# Substitutions in a minibinder for an ArsR family regulator

The target is a bacterial ArsR family transcriptional regulator.

Target sequence: MALKSIERVDTVERATLLAGFHALGDPIRLGAIEHLRQGELCVCDLCELLGVSQSKLSFHLKVLREAGLIEVRQDGRWNYYRLNSMGFERLEQYLASLAGWVTGGDRACCS

Starting binder sequence: SSPKEIAYILISIVENLKKGLVKEHGSNMPDEILRIYIELADIRNRLENALDEGDEEDIIKEAEEAIRRIKRILRKLQ

Modelled complex:
């Protein structure tokens, strides 16, 4: 019975987690993540660094934010974006759960 | 979850990671992103070959390798 709980939760959570992987599957979004590793940036800074229009970048930032991979903080009229390490941790934990299922849990974690 | 089901989940993860990269492939891609794309394509090809022609042990082996490679890619992105 416990072995079937992952399949039911995995159906709903899988869609959410696949959205996270989809959010990472774009060169503009990966470039934004690269620059955000170094600290918060506003949309204007990211546009300059990435060489894209604000409207195009705003769409990509929305995708990342809705996937939980970045956060936004408003300071006056400016929106500042930062990475959300918890969002990346969720994706890693999902991969770890898949690894546990493939090995059946009887292999040690020394691989 | 069977090894086949896990392999299909992993293919879905790879497809979602690749989705936007294909649209931008004709533009000037940074080398790091191109290497990620090529690795994702190889992961998918190996999983598909195991599903098409492998036995259960082949599928388990390729799924384990795919998971390790995807985790490495994910850590490079953060």
């Amino acid at each position: 019975m416990a072995l079937k709980s992952i399949e039911r939760v995995d159906t709903v959570e899988r869609a959410t987690l696949l959205a996270g992987f989809h959010a990472l599957g774009d060169p503009i979004r990966l470039g934004a993540i690269e620059h955000l590793r170094q600290g918060e940036l506003c949309v204007c800074d990211l546009c300059e660094l990435l060489g894209v229009s604000q409207s195009k970048l705003s769409f990509h930032l929305k995708v990342l934010r809705e996937a939980g991979l970045i956060e936004v903080r408003q300071d006056g009229r400016w929106n500042y974006y930062r990475l959300n390490s918890m969002g990346f941790e969720r994706l890693e934990q999902y991969l770890a759960s898949l690894a546990g299922w493939v090995t059946g849990g009887d292999r040690a974690c020394c691989s | 979850s069977s090894p086949k089901e896990i392999a299909y989940i992993l293919i879905s993860i790879v497809e979602n990671l690749k989705k936007g990269l294909v649209k931008e492939h004709g533009s000037n891609m940074p080398d790091e992103i191109l290497r990620i794309y090529i690795e994702l394509a190889d992961i998918r090809n190996r999983l598909e070959n195991a599903l098409d022609e492998g036995d259960e042990e082949d599928i388990i082996k390729e799924a384990e390798e795919a998971i390790r490679r995807i985790k490495r890619i994910l850590r490079k992105l953060q």

All structures and binding outcomes here are computed predictions, not laboratory measurements.

## Round 1

Is the K71W+Q78F binder likely to gain or lose affinity?

Result: Likely to lose a great deal. In the starting binder, K71 on helix 3 lies against target L95, while the terminal Q78 rests on target F88 and hydrogen-bonds to E92 and, through its backbone, R37. The variant cannot be placed reliably, so contacts cannot show which aromatic ring is responsible. The starting design remains the template, the best design so far.

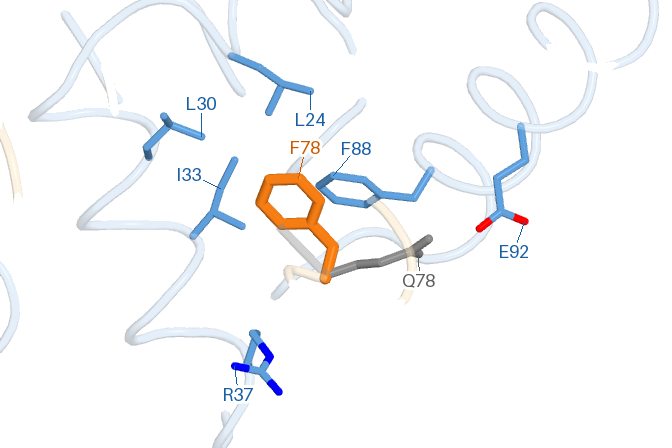
Q78F near target L24, L30, I33, R37, F88 and E92, with the old side chain gray, the new one orange and target residues blue. Each close-up shows one of several predicted models, with close polar atoms joined by dashes; the text counts only contacts that most of the models share.

## Round 2

Does E64F+Q78E leave binding increased, decreased or unchanged?

Result: Greatly decreased, by prediction. Binder E64 on helix 3 touches target T103, and Q78 hydrogen-bonds to target E92. A glutamate at 78 might repel E92, but with no dependable model of the complex and a simultaneous change at 64, that is conjecture. Neither substitution is kept.

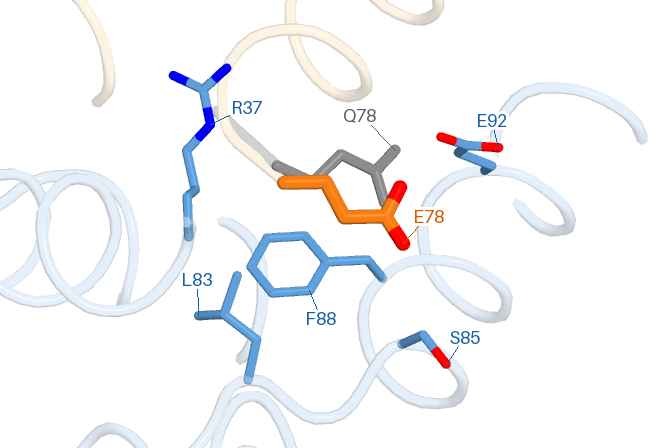
Q78E near target R37, F88 and E92.

## Round 3

Which word fits the L21K variant's binding: stronger or weaker?

Result: Stronger, as modelled. In the loop after helix 1, binder L21 lies across target G25, D26 and P27, with a backbone hydrogen bond to G25. Lysine gives these up and only grazes P27, while binder Y37 settles against that proline. The new packing may explain the gain, and a positive charge may suit the nearby D26, although no salt bridge appears. L21K enters the template.

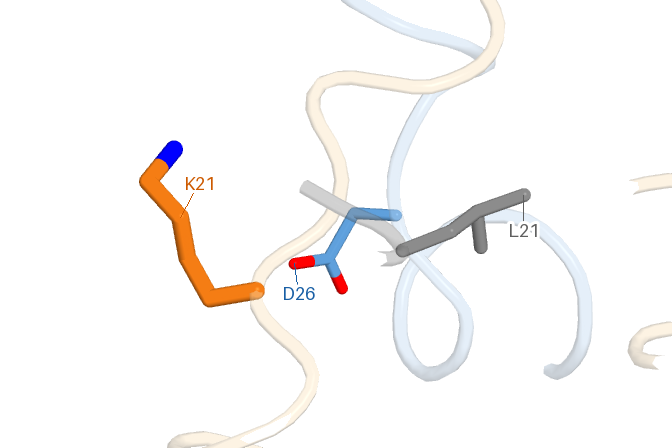
L21K beside target D26, with the old binder laid onto the new pose.

## Round 4

Would you say I13V pushes affinity up or down?

Result: Down, in the prediction. Binder I13 on helix 1 meets the rings of target F21 and Y94. Valine, a carbon shorter, keeps F21 but loses Y94, and probably underfills this hydrophobic site. The template keeps I13.

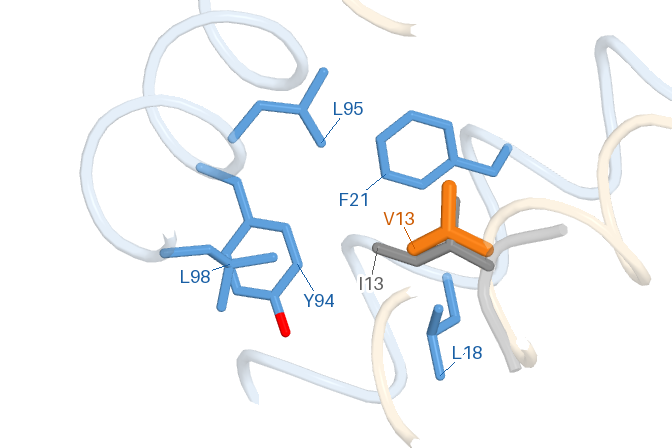
I13V among target L18, F21, Y94, L95 and L98.

## Round 5

Which label suits K19Y+L74M: beneficial, detrimental or neutral?

Result: Detrimental to predicted binding. Binder K19 on helix 1 leans on target H22, whereas tyrosine only brushes G25. On helix 3, binder L74 touches target F21, L91 and E92, and methionine loses E92. Binder I33 and Y37 also leave target P27. Thinner packing is a plausible cause, though neither substitution is isolated. Both are dropped.

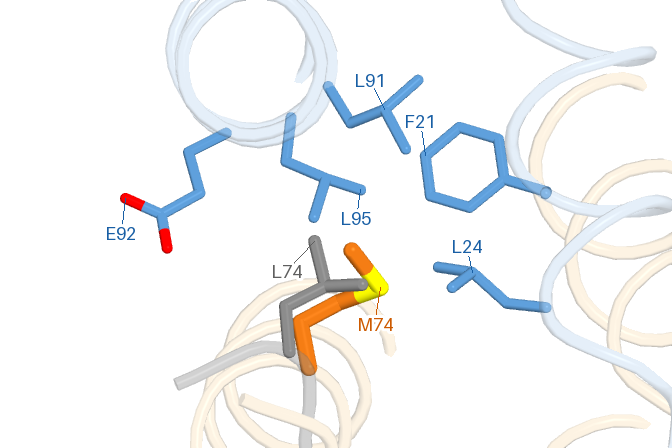
L74M among target F21, L24, L91, E92 and L95.

## Round 6

Say we put P3F+K21L into the binder: gain, loss or no real change?

Result: A large predicted loss. Binder P3, early in helix 1, only skims target V102, as K21 does target P27. The variant finds no convincing placement. Because K21L restores the starting residue, undoing the earlier gain probably contributes, and phenylalanine may add a cost of its own. The template keeps P3 and K21.

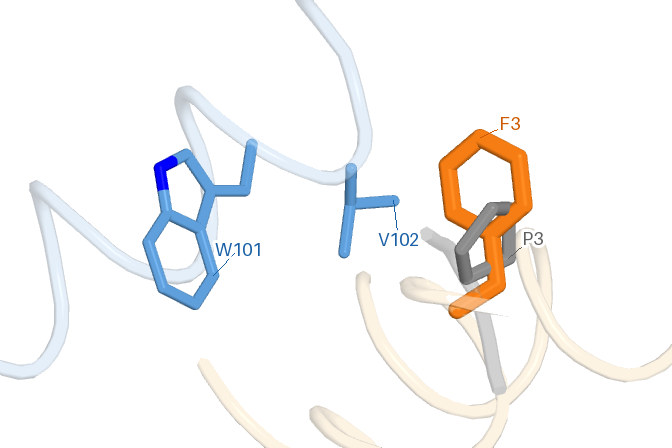
P3F near target W101 and V102.

## Round 7

Should we expect I13F+E32K to gain or lose affinity?

Result: Expected to lose heavily. Binder F13 retains target F21 and Y94 and adds L18, L95 and L98. On helix 2, binder K32 turns a like-charge pairing with target E34 into a salt bridge, but sits near the positive R37. Although further contacts form elsewhere, binder N16 leaves target F21 and binder G20 loses its backbone hydrogen bond to target G25. The larger ring may displace helix 1, so added contacts need not mean a better fit. The pair is discarded.

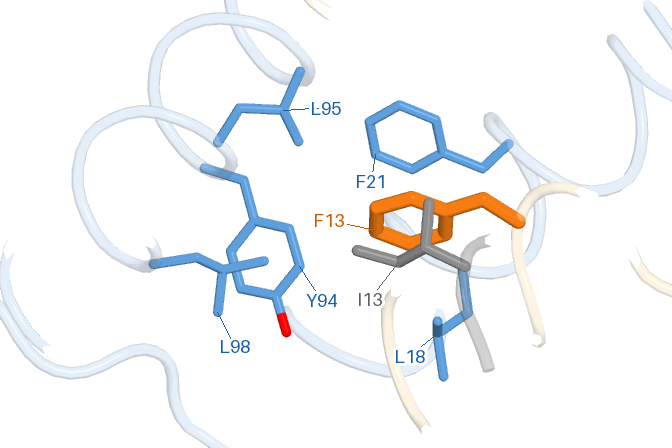
I13F among target L18, F21, Y94, L95 and L98.

## Round 8

How would you classify binding after S12H+I13L: increased, decreased or unchanged?

Result: Sharply decreased, as computed. On binder helix 1, H12 grazes target L18 just as serine does, and L13 keeps isoleucine's partners, target F21 and Y94. Binder E64 even gains target V102. The contacts do not explain this outcome, and the template stands.

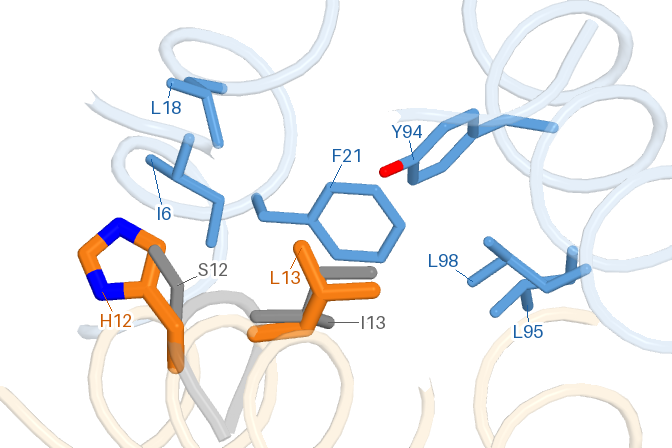
S12H+I13L near target L18, F21, Y94, L95 and L98.

## Round 9

Is binding stronger or weaker with L17Y+Q78F?

Result: Predicted to be weaker. Binder L17 on helix 1 nestles against target F21 and L24. Tyrosine also reaches G25, but binder N16 loses its hold on F21. Binder F78 touches target F88 and E92, yet its ring cannot make glutamine's hydrogen bond to E92. Either loss could matter, and neither substitution is retained.

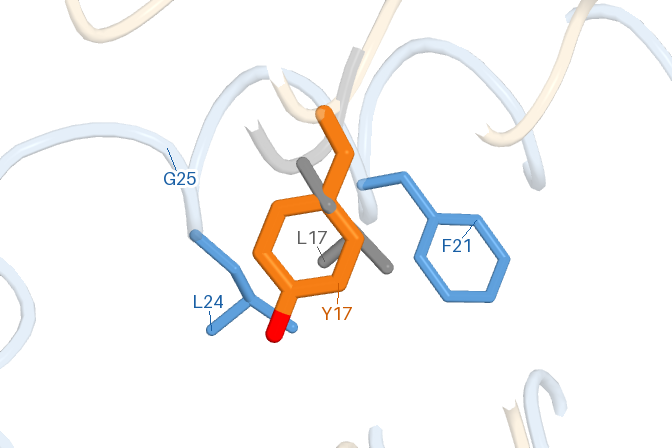
L17Y beside target F21, L24 and G25.

## Round 10

In your opinion, does I13Y move affinity up or down?

Result: Far down, by prediction. Binder I13 sits against target F21 and Y94, while the tyrosine variant has no trustworthy bound structure. A bulky ring with a polar hydroxyl probably fits poorly here. Together with the valine result, this suggests a narrow size preference. I13 stays.

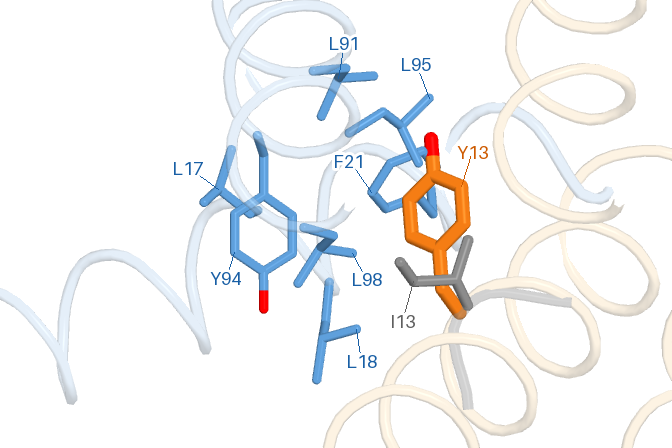
I13Y near target L18, F21, Y94 and L98, with the variant laid onto the earlier design's pose.

## Round 11

Is N16D+K71I beneficial, detrimental or neutral?

Result: Beneficial to modelled binding. Binder N16 on helix 1 touches target F21 and H22, and aspartate keeps only F21 in this model. Binder I71 meets target L95 as lysine does, while binder I9 loses target L98. A hydrophobic side chain may suit L95 better than a charged one, but the contacts show no obvious gain and the credit cannot be divided. Both substitutions join the template.

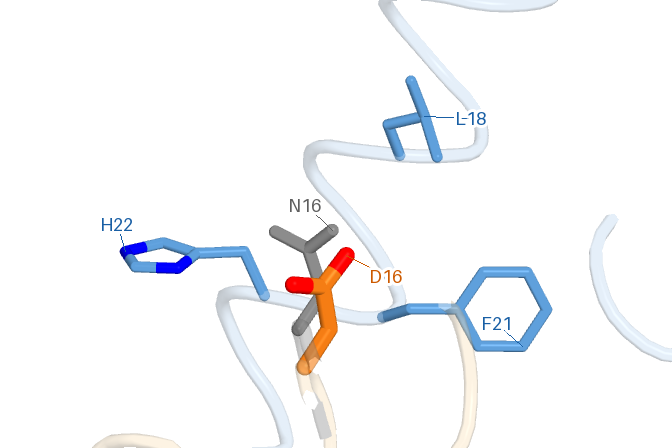
N16D beside target L18, F21 and H22.

## Round 12

Suppose the binder carries I13L+L17A: gain, loss or no real change?

Result: A predicted loss. Binder L13 keeps target F21 and adds the target's L17 and L18. Trimming the binder's own L17 to alanine, however, removes its packing against target F21 and L24, and binder L10 loses target L98. The vacated hydrophobic space is a plausible cause, though leucine at 13 may also contribute. The template is unchanged.

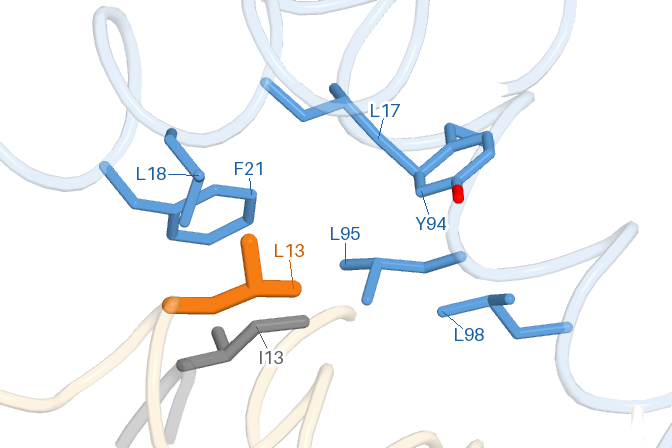
I13L among target L17, L18, F21, Y94, L95 and L98.

## Round 13

Is V22H+R75K more likely to gain affinity or lose it?

Result: Likely to gain. Binder V22, in the loop, only brushes target P27, and histidine has no lasting target contact. On helix 3, binder K75 preserves arginine's salt bridge to target E92 and also packs against that residue. Binder L10 and Y37 lose packing with target L98 and L30, respectively. A closer fit at E92 or a more polar loop could be helping, but neither is tested alone. Both substitutions are carried forward.

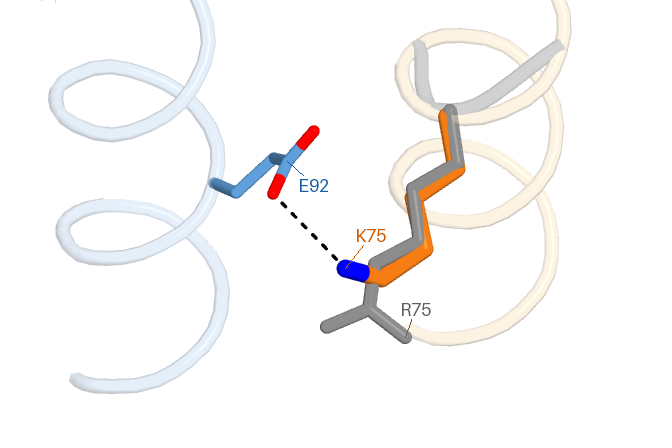
R75K beside target E92.

## Round 14

With L10P+I71V, is binding increased, decreased or unchanged?

Result: Greatly decreased, in the prediction. Binder L10 lightly touches target L95 and L98, and I71 rests on target L95 and A96. The variant has no reliable placement. Proline lacks the backbone NH needed for helical hydrogen bonding and may disrupt helix 1, while valine offers less surface at 71. Both are set aside.

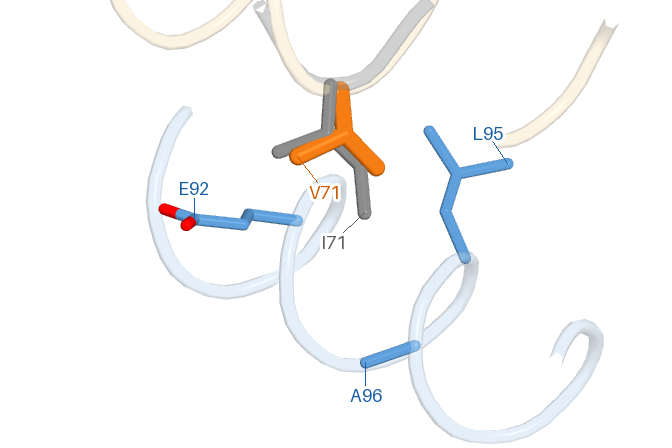
I71V near target E92, L95 and A96.

## Round 15

Stronger or weaker: which describes binding with L17Y alone?

Result: Much weaker, as modelled. Binder L17 contacts target F21 and L24, whereas tyrosine leaves F21 and lies against L24, G25 and L30. Binder D16 also loses target F21, binder E64 loses target T103, and the backbone hydrogen bond from binder G20 to target G25 breaks. The larger ring appears to shift the binder out of position. The template keeps L17.

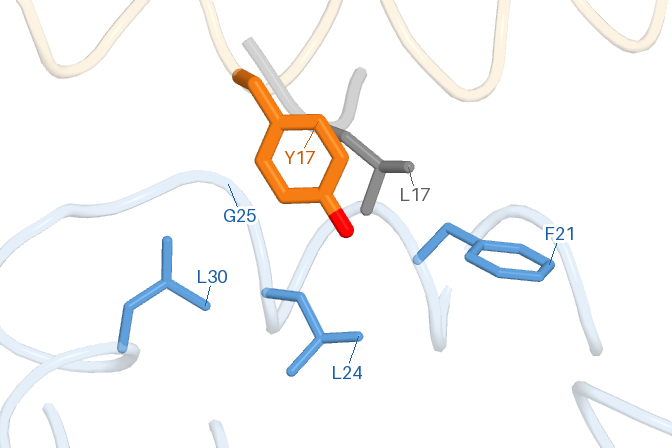
L17Y among target F21, L24, G25 and L30.

## Round 16

Which way do you think I6M+D16L pushes affinity, up or down?

Result: Neither, it seems; predicted affinity is about the same. On helix 1, binder M6 covers target L98, W101 and V102 as isoleucine does. Binder L16 touches target F21 and H22, as aspartate does in the current template, and binder L10 regains target L98. Both positions look tolerant, although opposing effects could cancel. The template stays as it is.

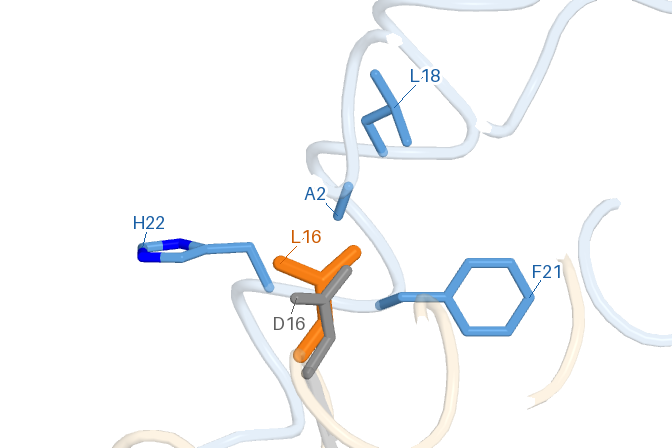
D16L near target A2, L18, F21 and H22.

## Round 17

What label would you give L10W+L74E: beneficial, detrimental or neutral?

Result: Highly detrimental to predicted binding. Binder L10 skims target L95 and L98, and L74 lies against target L91 and E92. No credible complex emerges for the variant. Glutamate would put a negative charge beside a leucine and another glutamate, and tryptophan might crowd the interface, but both explanations are inferences. Neither substitution is kept.

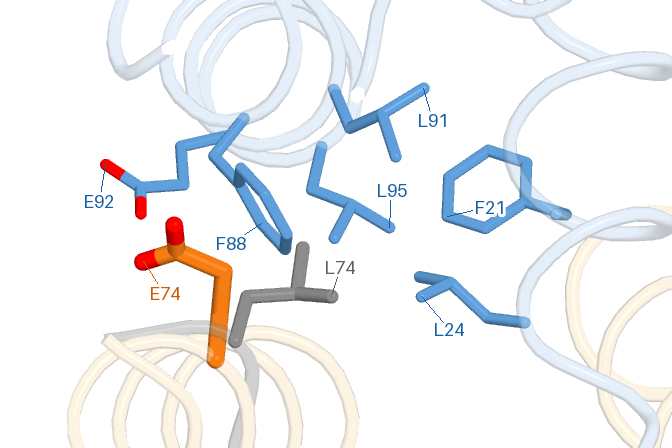
L74E near target F21, L91, E92 and L95, with the variant laid onto the earlier design's pose.

## Round 18

Say we introduce E64R+Q78S: gain, loss or no real change?

Result: No real change in predicted binding. Binder R64 keeps glutamate's contact with target T103 and adds V102. Binder S78 stays on target F88 but loses the hydrogen bond to E92. That bond may be dispensable, or the added packing may offset its loss. The pair is not adopted.

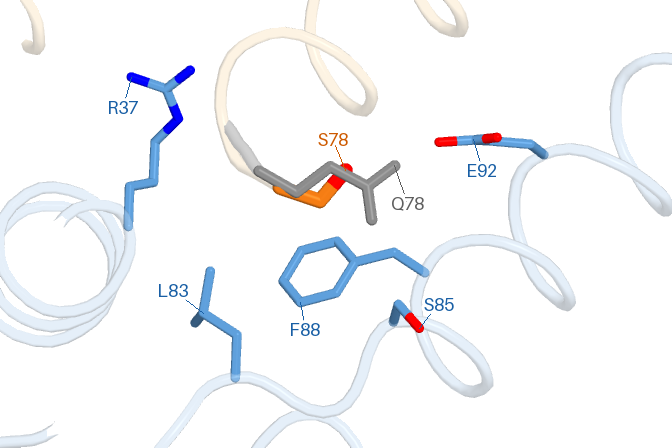
Q78S near target R37, L83, S85, F88 and E92.

## The final design

The best design is the template from round 13. It carries N16D+L21K+V22H+K71I+R75K, has a confidently modelled interface, and is predicted to bind far better than the start.

Final binder sequence: SSPKEIAYILISIVEDLKKGKHKEHGSNMPDEILRIYIELADIRNRLENALDEGDEEDIIKEAEEAIRRIIRILKKLQ

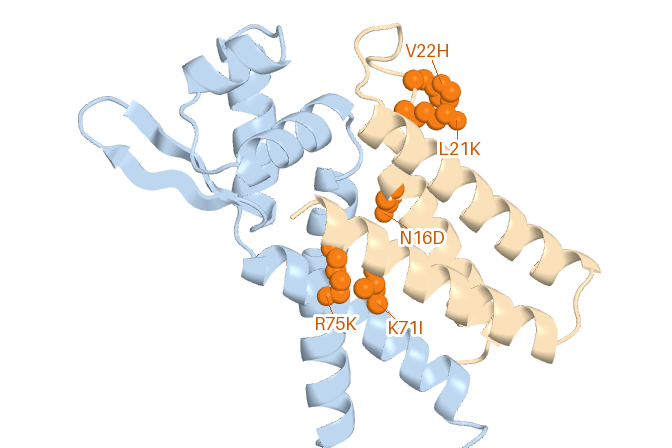
The final complex, with the target pale blue, the binder pale orange and side chains that differ from the start as orange spheres.

## What does this target want from a binder?

The predictions favor medium-sized aliphatic side chains along helices 1 and 3. Binder I13 and L17 cover target F21 and L24, and every variant that alters either fares worse. Binder I67, I70, I71 and L74 line the target helix around L91 and L95, I6 meets target W101 and V102, and I33 and Y37 on helix 2 cover target P27.

Around this core, the favored design keeps the backbone hydrogen bond between binder G20 and target G25, and a positive residue at 75 facing target E92. Lysine in place of leucine at binder position 21 is the only gain traced to a single substitution; the others come in pairs. Binder positions 6, 16, 64 and 78 appear to allow some variety.

The predictions argue against shrinking binder residues 13 and 17 or making them aromatic, even when a ring adds contacts. Less certainly, since the evidence comes from paired substitutions, they also disfavor proline within helix 1, tryptophan at 10 or 71, and acidic side chains near target E92.